User: I have an antibody Fv designed against the Spo0E like sporulation regulatory protein from Brevibacillus. How does it sit on its target?

Target: MNGMELVEFLRETENKMIHIHRAIDHISNEPTLKESVAVLTEVITDYQSQTDKVKSTLRHMDVNPHQGKHQHEDDSEE

Starting design: VH: QVQLVQSGAEVKKPGASVKVSCKASGYIFTISYIHWVRQAPGQGLEWMGYIDPKNGKTKYNEKFKGKATMTSDTSASTAYMELSSLRSDDTAVYYCARTFPFIPLLHYWGQGTTVTVSS VL: DIVMTQSPSTLSASVGDRVTITCKASQSSIEKRAWYQQKPGKAPKLLISDTTNLESGVPSRFSGSGSGTEFTLTISSLQPDDFATYFCQQSDDEGITFGQGTKLEIK

In silico complex, binder last:
Amino acid sequence: MNGMELVEFLRETENKMIHIHRAIDHISNEPTLKESVAVLTEVITDYQSQTDKVKSTLRHMDVNPHQGKHQHEDDSEE
Amino acid sequence: QVQLVQSGAEVKKPGASVKVSCKASGYIFTISYIHWVRQAPGQGLEWMGYIDPKNGKTKYNEKFKGKATMTSDTSASTAYMELSSLRSDDTAVYYCARTFPFIPLLHYWGQGTTVTVSS
Amino acid sequence: DIVMTQSPSTLSASVGDRVTITCKASQSSIEKRAWYQQKPGKAPKLLISDTTNLESGVPSRFSGSGSGTEFTLTISSLQPDDFATYFCQQSDDEGITFGQGTKLEIK
Repeated sequence: MNGMELVEFLRETENKMIHIHRAIDHISNEPTLKESVAVLTEVITDYQSQTDKVKSTLRHMDVNPHQGKHQHEDDSEE
Repeated sequence: QVQLVQSGAEVKKPGASVKVSCKASGYIFTISYIHWVRQAPGQGLEWMGYIDPKNGKTKYNEKFKGKATMTSDTSASTAYMELSSLRSDDTAVYYCARTFPFIPLLHYWGQGTTVTVSS
Repeated sequence: DIVMTQSPSTLSASVGDRVTITCKASQSSIEKRAWYQQKPGKAPKLLISDTTNLESGVPSRFSGSGSGTEFTLTISSLQPDDFATYFCQQSDDEGITFGQGTKLEIK
């Protein structure tokens, strides 16, 4: 999967996470939906793990010897 | 629905400490980070740091390391921030706010806790 | 560290005016950029996320744009409810940085 595909996956997955989180918030106090909340919480947790890996991959791909802008945490950027 | 309710206003003398609470309701406490934001009188917003209630992990703005200590009690759905060695320039409104772990957008805010440090 | 410069600090305008508030970051970031509204004695309210996305319930007269190191909040036709202080935000894996604020006052 190339860098453009990873960025698109990240954007799509983060958008899904936002909508699922809002749904969890809306139904979290409904006793009859306790299992649905548990399943959705597992889904959002799995997405969080996947987006962490993608962000880590993108940071490693973004290392550039030409130094256009900031490439790692360096105080000279302030 | 989602609510963050903070403890009441505090008046302290220099050198004392204060512990501000932020009780969360209307959502699952452990799926979101709790951030703390300071606003001195007539000033802007300063991010102080966050806590992940799931595992107790914290990240502090360097400016507040040693001044602020963030904790949580998952059984009470409550986050805490303690300020030590208070000085008059610690006088401010302190907000708690909620965000997703990887989406640093502060959607829900507490009402703020005013801490006044005076002799 | 990211330095955020927000301008203007104070903006006087009339109902019906088009206003623009600008935020400049010392470096570009692909992380989230946002705008908040704060009224006296109240907590801030998130208006715009991810540079351009209006939050639910925010009037369509609010819009955001930007690229590189600069991003803006625009109110196309100012209403009485819009007189408030506005803060920009940029975040990265080091944390959240706010602009210093723009107080939007009635002329």

Model: It lies against a helical surface. In CDR-H3, heavy-chain Phe100 and Ile103 rest on target Ile18, while heavy-chain Pro101 and Phe102 meet target Gln48. Heavy-chain Ile31, Ser32, Arg98 and Phe100 gather around target His21. Salt bridges join heavy-chain Arg98 to target Asp25, light-chain Lys32 to target Glu14, and light-chain Glu55 to target Arg22.

All structures and binding effects here are computed, not measured, and may be mistaken. Numbering runs sequentially along each chain.

User: What does heavy-chain p.His107Phe do in CDR-H3?

Model: This candidate outperforms the starting design in silico. Histidine only grazes target Arg22, whereas phenylalanine settles against target Ile18. The pose shifts, and heavy-chain Ile103 gains contact with target Met17. A nonpolar ring probably suits this hydrophobic patch better than a polar one. The substitution is carried forward.

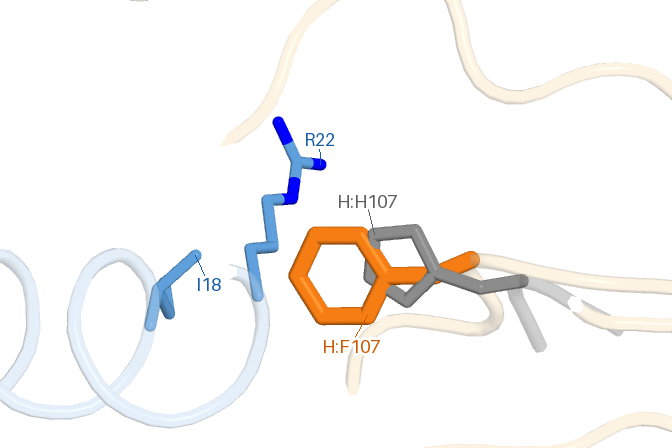
Heavy-chain p.His107Phe, with the old side chain in gray, the new one in orange, and target Ile18 and Arg22 in blue. The close-ups each come from a single predicted structure, whose polar contacts are dashed; the text follows the consensus of the predictions, so the two can differ.

User: And heavy-chain p.Phe100Pro, in the same loop?

Model: It is predicted to bind more weakly than the best design so far. Phenylalanine covers target Ile18 and His21, but proline, in a shifted pose, reaches only His21. Losing that hydrophobic cover is a likely cause, and proline may also constrain the loop unfavorably. Phenylalanine stays.

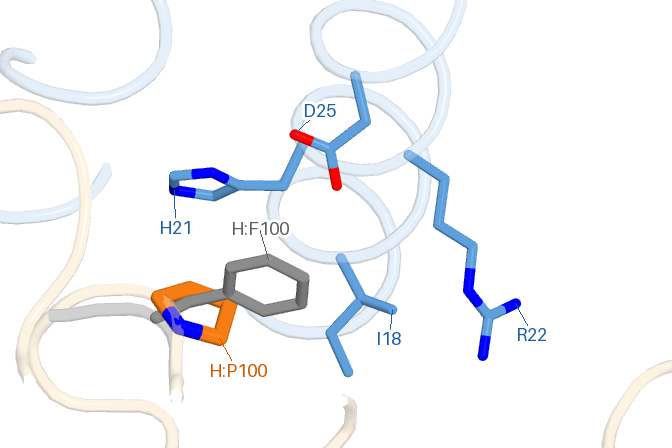
Heavy-chain p.Phe100Pro beside target Ile18, His21, Arg22 and Asp25.

User: How does light-chain p.Glu31Asp fare in CDR-L1?

Model: The modelled interaction is about as strong as before. The pose moves and the shorter acid no longer lies against target Lys55, but it keeps their salt bridge. Either acid also sits near the like charge of target Glu14, so the electrostatics appear little altered. Glutamate is retained.

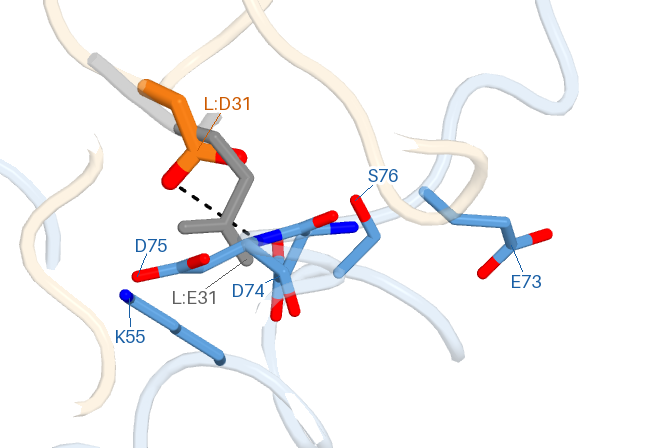
Light-chain p.Glu31Asp with target Lys55 and the stretch from Glu73 to Ser76.

User: What about heavy-chain p.Pro101Gly in CDR-H3?

Model: This candidate is predicted to bind far more tightly, and it becomes the best design so far. Proline merely brushes target Met17, His21 and Gln48, while glycine makes a backbone hydrogen bond to His21. As the pose adjusts, heavy-chain Phe100 gains contact with target Arg22, although heavy-chain Phe102 loses its backbone hydrogen bond to target Lys55.

Proline's ring restricts the backbone, whereas glycine has no side chain and can adopt many conformations. That freedom and small size plausibly let the loop fit the helix better.

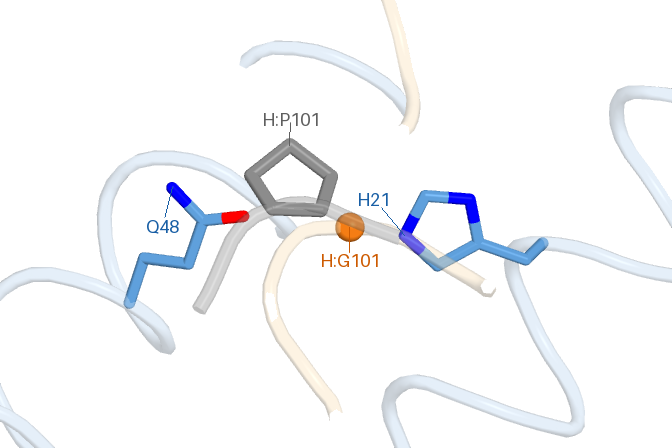
Heavy-chain p.Pro101Gly near target His21 and Gln48.

User: What happens there with heavy-chain p.Gly101Thr?

Model: The modelled interaction gets much weaker. Threonine touches target Met17 and His21, but the backbone hydrogen bond disappears. In the altered pose, heavy-chain Val2 leaves target Asp25 and heavy-chain Ile103 leaves target Met17.

Gains elsewhere do not compensate: heavy-chain Arg98 hydrogen-bonds to target His21, heavy-chain Phe102 meets target Met17, and light-chain Asp93 pairs with target Arg59. A branched side chain may keep the loop from seating as it does with glycine, which stays.

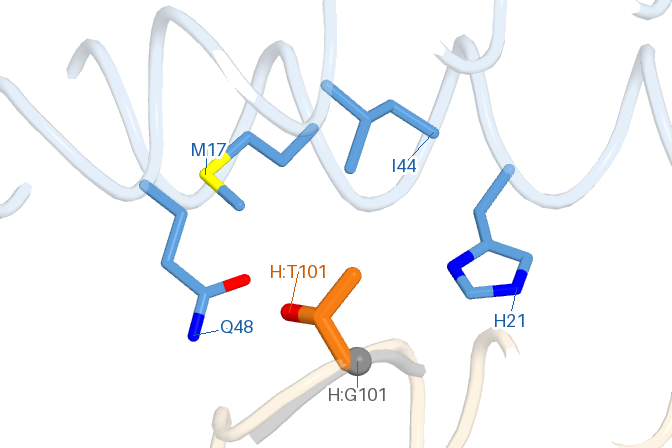
Heavy-chain p.Gly101Thr among target Met17, His21, Ile44 and Gln48.

User: How does light-chain p.Ser29Tyr in CDR-L1 compare?

Model: By the model, it is about as likely to bind as the best design so far. Serine has no steady partner, while tyrosine reaches target Val63, Asn64 and Pro65. The pose changes, adding a salt bridge between light-chain Asp93 and target Arg59. These extra contacts bring no evident benefit, so serine remains.

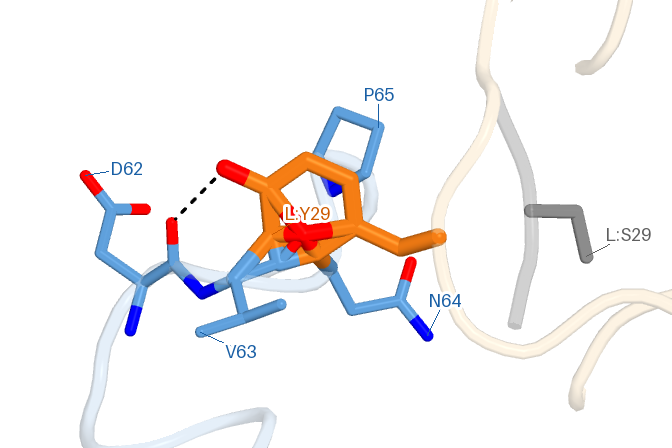
Light-chain p.Ser29Tyr near target Asp62, Val63, Asn64 and Pro65, with the old binder laid onto the new pose.

User: And light-chain p.Asp93Tyr in CDR-L3?

Model: It performs about the same in silico. In the best design so far, this aspartate makes no lasting contact. Tyrosine leans on target Lys55 and Arg59 in a shifted pose, but such flexible, charged side chains may offer a ring little reward. The substitution is not kept.

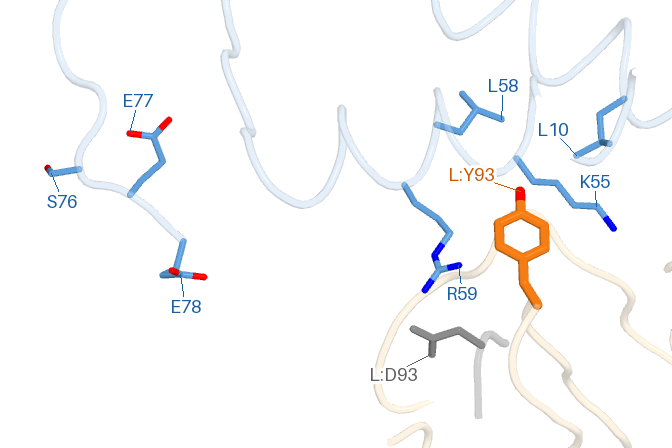
Light-chain p.Asp93Tyr with target residues including Leu10, Lys55, Leu58 and Arg59.

User: What does light-chain p.Asp93Gly do at that position?

Model: Predicted binding is essentially unchanged. The pose moves, but neither residue holds a steady contact with the target. Since aspartate, tyrosine and glycine fare alike, this side chain seems to contribute little. Aspartate stays.

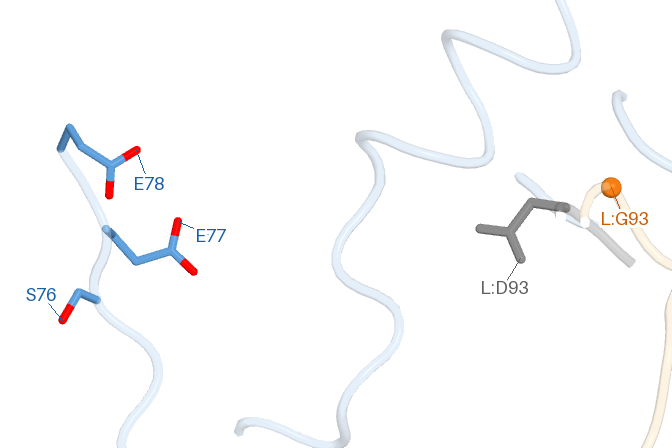
Light-chain p.Asp93Gly with target Ser76, Glu77 and Glu78.

User: How does light-chain p.Glu31Asp behave now that heavy-chain Gly101 is present?

Model: Again the modelled interaction holds about level. In a shifted pose, aspartate keeps the salt bridge to target Lys55, adds another to target Arg59 and escapes the like charge of target Glu14. Light-chain Asp93 also meets that arginine. The changes look favorable, so the contacts do not explain the flat outcome. Glutamate remains.

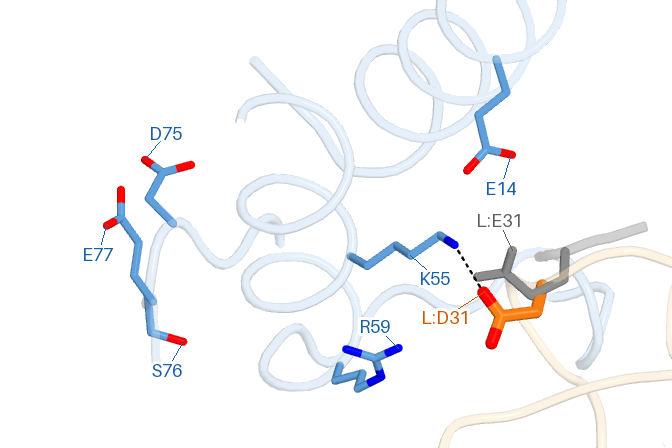
Light-chain p.Glu31Asp with target residues including Glu14, Lys55 and Arg59.

User: What about heavy-chain p.Tyr50Met in CDR-H2?

Model: It is predicted to bind about as tightly, and is not adopted. Neither side chain engages the target consistently, which probably explains the tolerance. The pose shifts and brings heavy-chain Phe102 against target Asp52, without apparent advantage.

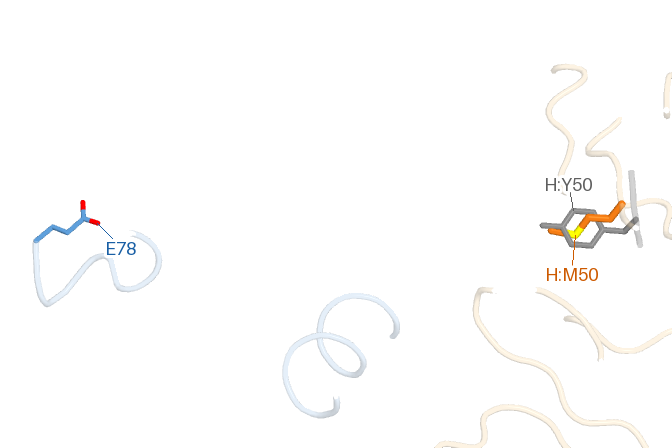
Heavy-chain p.Tyr50Met with target Glu78.

User: How does heavy-chain p.Gly101Tyr fare in CDR-H3?

Model: It underperforms the best design so far by a wide margin in silico. Tyrosine preserves the backbone hydrogen bond to target His21, lies against target His21, Ile44 and Gln48, and hydrogen-bonds to that glutamine. However, the pose moves and heavy-chain Ile103 loses target Met17, as it does with threonine.

The backbone bond alone therefore cannot explain glycine's advantage. Taken together, proline, threonine and tyrosine suggest that the loop needs minimal bulk or unusual flexibility here. Glycine is kept.

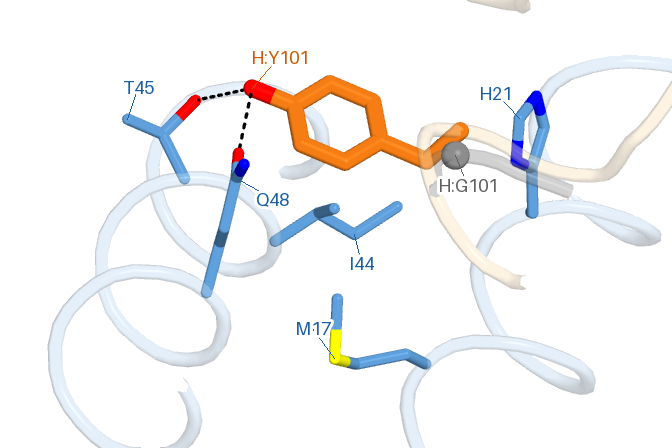
Heavy-chain p.Gly101Tyr among target Met17, His21, Ile44, Thr45 and Gln48.

User: And next door, heavy-chain p.Phe102Asn?

Model: The modelled interaction gets stronger, making this the best design so far. Phenylalanine rests against target Gln48 and Thr51. Asparagine stays against Gln48, adds a backbone hydrogen bond to it, and hydrogen-bonds to target Asp52. A small amide plausibly suits this polar patch better than a nonpolar ring.

The accompanying change of pose may contribute too. Light-chain Ile30 meets target Lys55, and target Arg59 gains a salt bridge with light-chain Glu31 and contact with light-chain Asp93. Meanwhile, heavy-chain Ile31 loses target Ile24.

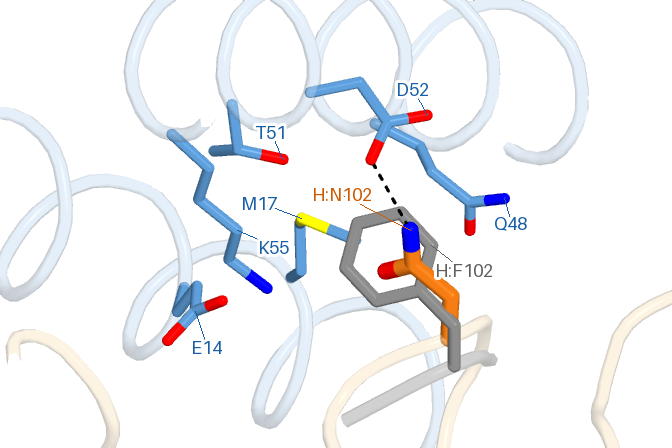
Heavy-chain p.Phe102Asn with target residues including Gln48, Thr51, Asp52 and Lys55.

User: What does light-chain p.Asp50Asn do in CDR-L2?

Model: By the model, this candidate is about equally likely to bind. The neutral amide gives up aspartate's salt bridge to target Arg11. Light-chain Ile30 also loses target Leu10, and light-chain Glu31 its bridge to target Arg59. These bridges seem dispensable, perhaps because water competes for the charges. Aspartate stays.

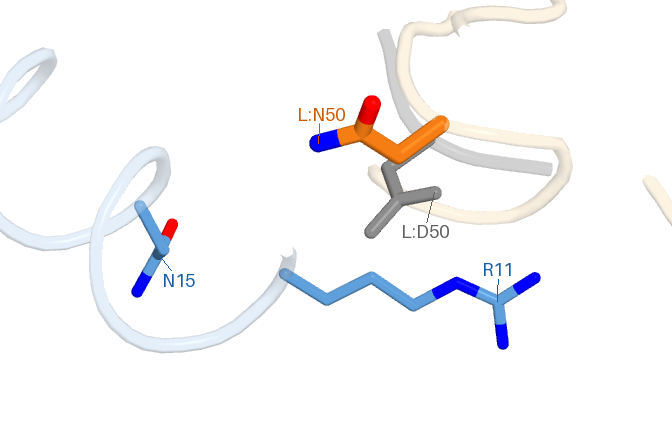
Light-chain p.Asp50Asn beside target Arg11 and Asn15.

User: How about heavy-chain p.Ile31Ser in CDR-H1?

Model: It roughly matches the best design so far in silico. Isoleucine sits against target His21, which serine only skims. That contact appears to add little, possibly because CDR-H3 already engages the histidine. Isoleucine is retained.

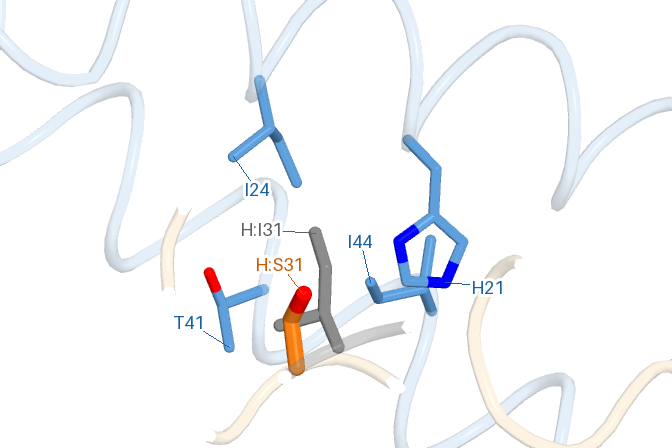
Heavy-chain p.Ile31Ser with target His21, Ile24, Thr41 and Ile44.

User: And light-chain p.Thr51Tyr in CDR-L2?

Model: Predicted affinity stays about the same. Threonine has only a glancing contact with target Arg11, and the larger tyrosine finds no stable partner. Light-chain Ile30 slips off target Leu10. The position looks peripheral, and threonine remains.

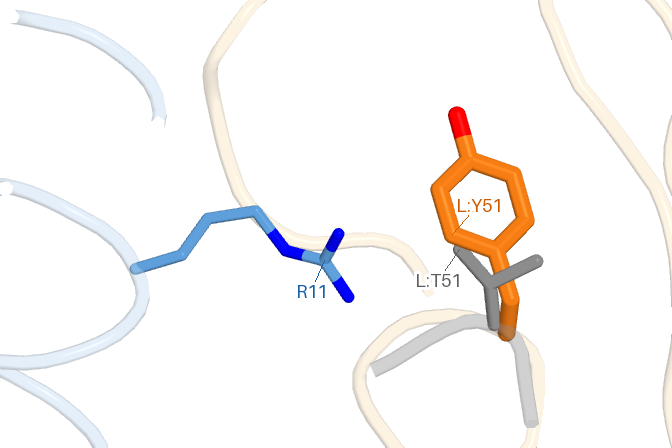
Light-chain p.Thr51Tyr near target Arg11.

User: What happens with light-chain p.Lys32Arg in CDR-L1?

Model: The modelled interaction is about unchanged, so lysine stays. In the best design so far, it lies against target Glu14 and hydrogen-bonds to target Asn15. Arginine keeps that bond, forms a salt bridge with Glu14, and touches target Arg11 while hydrogen-bonding to its backbone. Light-chain Ile30 and Glu31 gain backbone hydrogen bonds to target Arg11 too. Bringing the positive arginines together may offset these gains, and light-chain Ile30 again loses target Leu10.

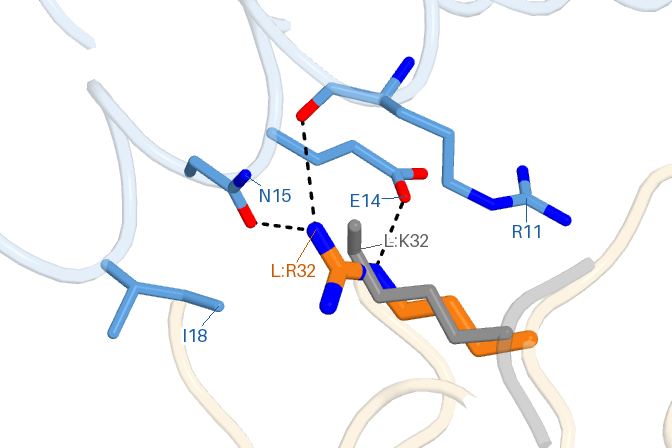
Light-chain p.Lys32Arg among target Arg11, Glu14, Asn15 and Ile18.

User: How does heavy-chain p.Pro104Glu in CDR-H3 compare?

Model: It is predicted to bind with similar strength. Proline scarcely reaches target Lys55, while glutamate forms a salt bridge with it but approaches the like charge of target Glu14. Light-chain Glu31 loses its hold on that lysine, so the substitution seems to trade one bridge for another. Elsewhere, heavy-chain Ile31 gains target Ile44 and light-chain Ile30 loses target Leu10. Proline is kept.

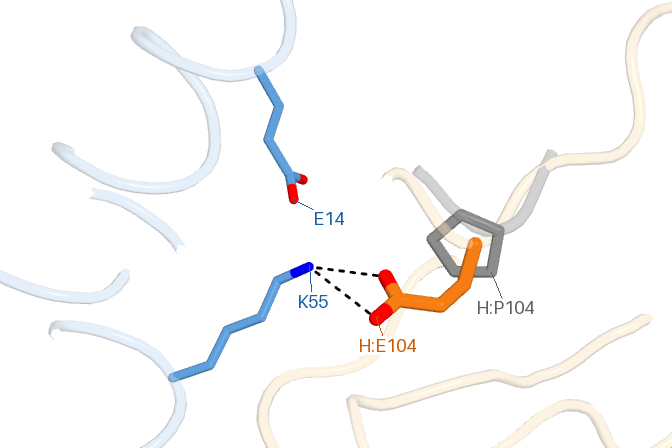
Heavy-chain p.Pro104Glu beside target Glu14 and Lys55.

User: What about light-chain p.Ile30Trp in CDR-L1?

Model: It comes out about even in silico. Isoleucine contacts target Leu10, Lys55 and Leu58, and tryptophan extends this to target Val7. The pose shifts, however, and light-chain Glu31 loses its contact with target Lys55 and its salt bridges to that lysine and target Arg59. Gains and losses may cancel, or each may matter little. Isoleucine stays.

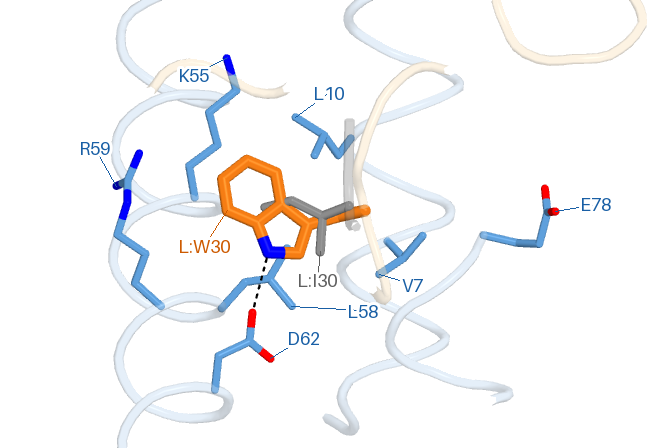
Light-chain p.Ile30Trp with target residues including Val7, Leu10, Lys55 and Leu58.

User: Which design is best overall?

Model: The one carrying heavy-chain p.Pro101Gly + p.Phe102Asn + p.His107Phe, with the light chain unchanged. It is predicted to bind far more tightly than the starting design, and its interface is modelled with confidence.

Final design: VH: QVQLVQSGAEVKKPGASVKVSCKASGYIFTISYIHWVRQAPGQGLEWMGYIDPKNGKTKYNEKFKGKATMTSDTSASTAYMELSSLRSDDTAVYYCARTFGNIPLLFYWGQGTTVTVSS VL: DIVMTQSPSTLSASVGDRVTITCKASQSSIEKRAWYQQKPGKAPKLLISDTTNLESGVPSRFSGSGSGTEFTLTISSLQPDDFATYFCQQSDDEGITFGQGTKLEIK

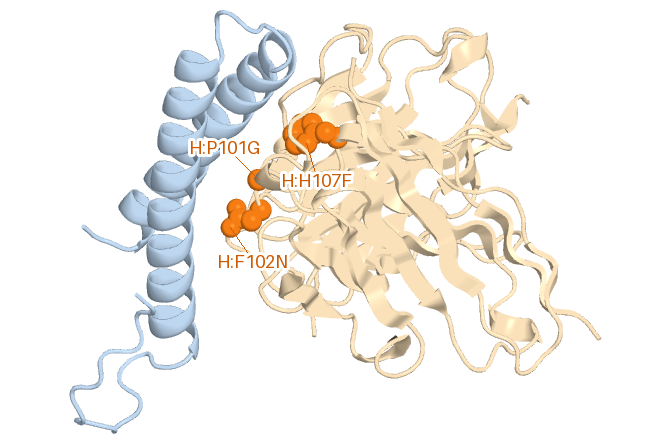
The whole final complex, with the target in pale blue, the binder in pale orange, and side chains that differ from the start as orange spheres.

User: What does this target want from a binder?

Model: The predictions favor an interface carried by CDR-H3, with chemistry matched to each patch. Nonpolar side chains, as in heavy-chain Phe100, Ile103 and Phe107, suit the area around target Met17 and Ile18. Glycine at heavy-chain position 101 brings the backbone to target His21, and a small polar residue, heavy-chain Asn102, suits target Gln48 and Asp52.

Complementary charges surround this core. Heavy-chain Arg98 pairs with target Asp25 and light-chain Glu55 with target Arg22, although no candidate tests either. Light-chain Glu31 pairs with target Lys55 and Arg59, and light-chain Asp50 with target Arg11, but rearranging these bridges or adding light-chain aromatics leaves predicted binding about level.

The predictions argue against proline in place of heavy-chain Phe100 and, above all, against proline, threonine or tyrosine at heavy-chain position 101, even when the larger residue touches more of the target.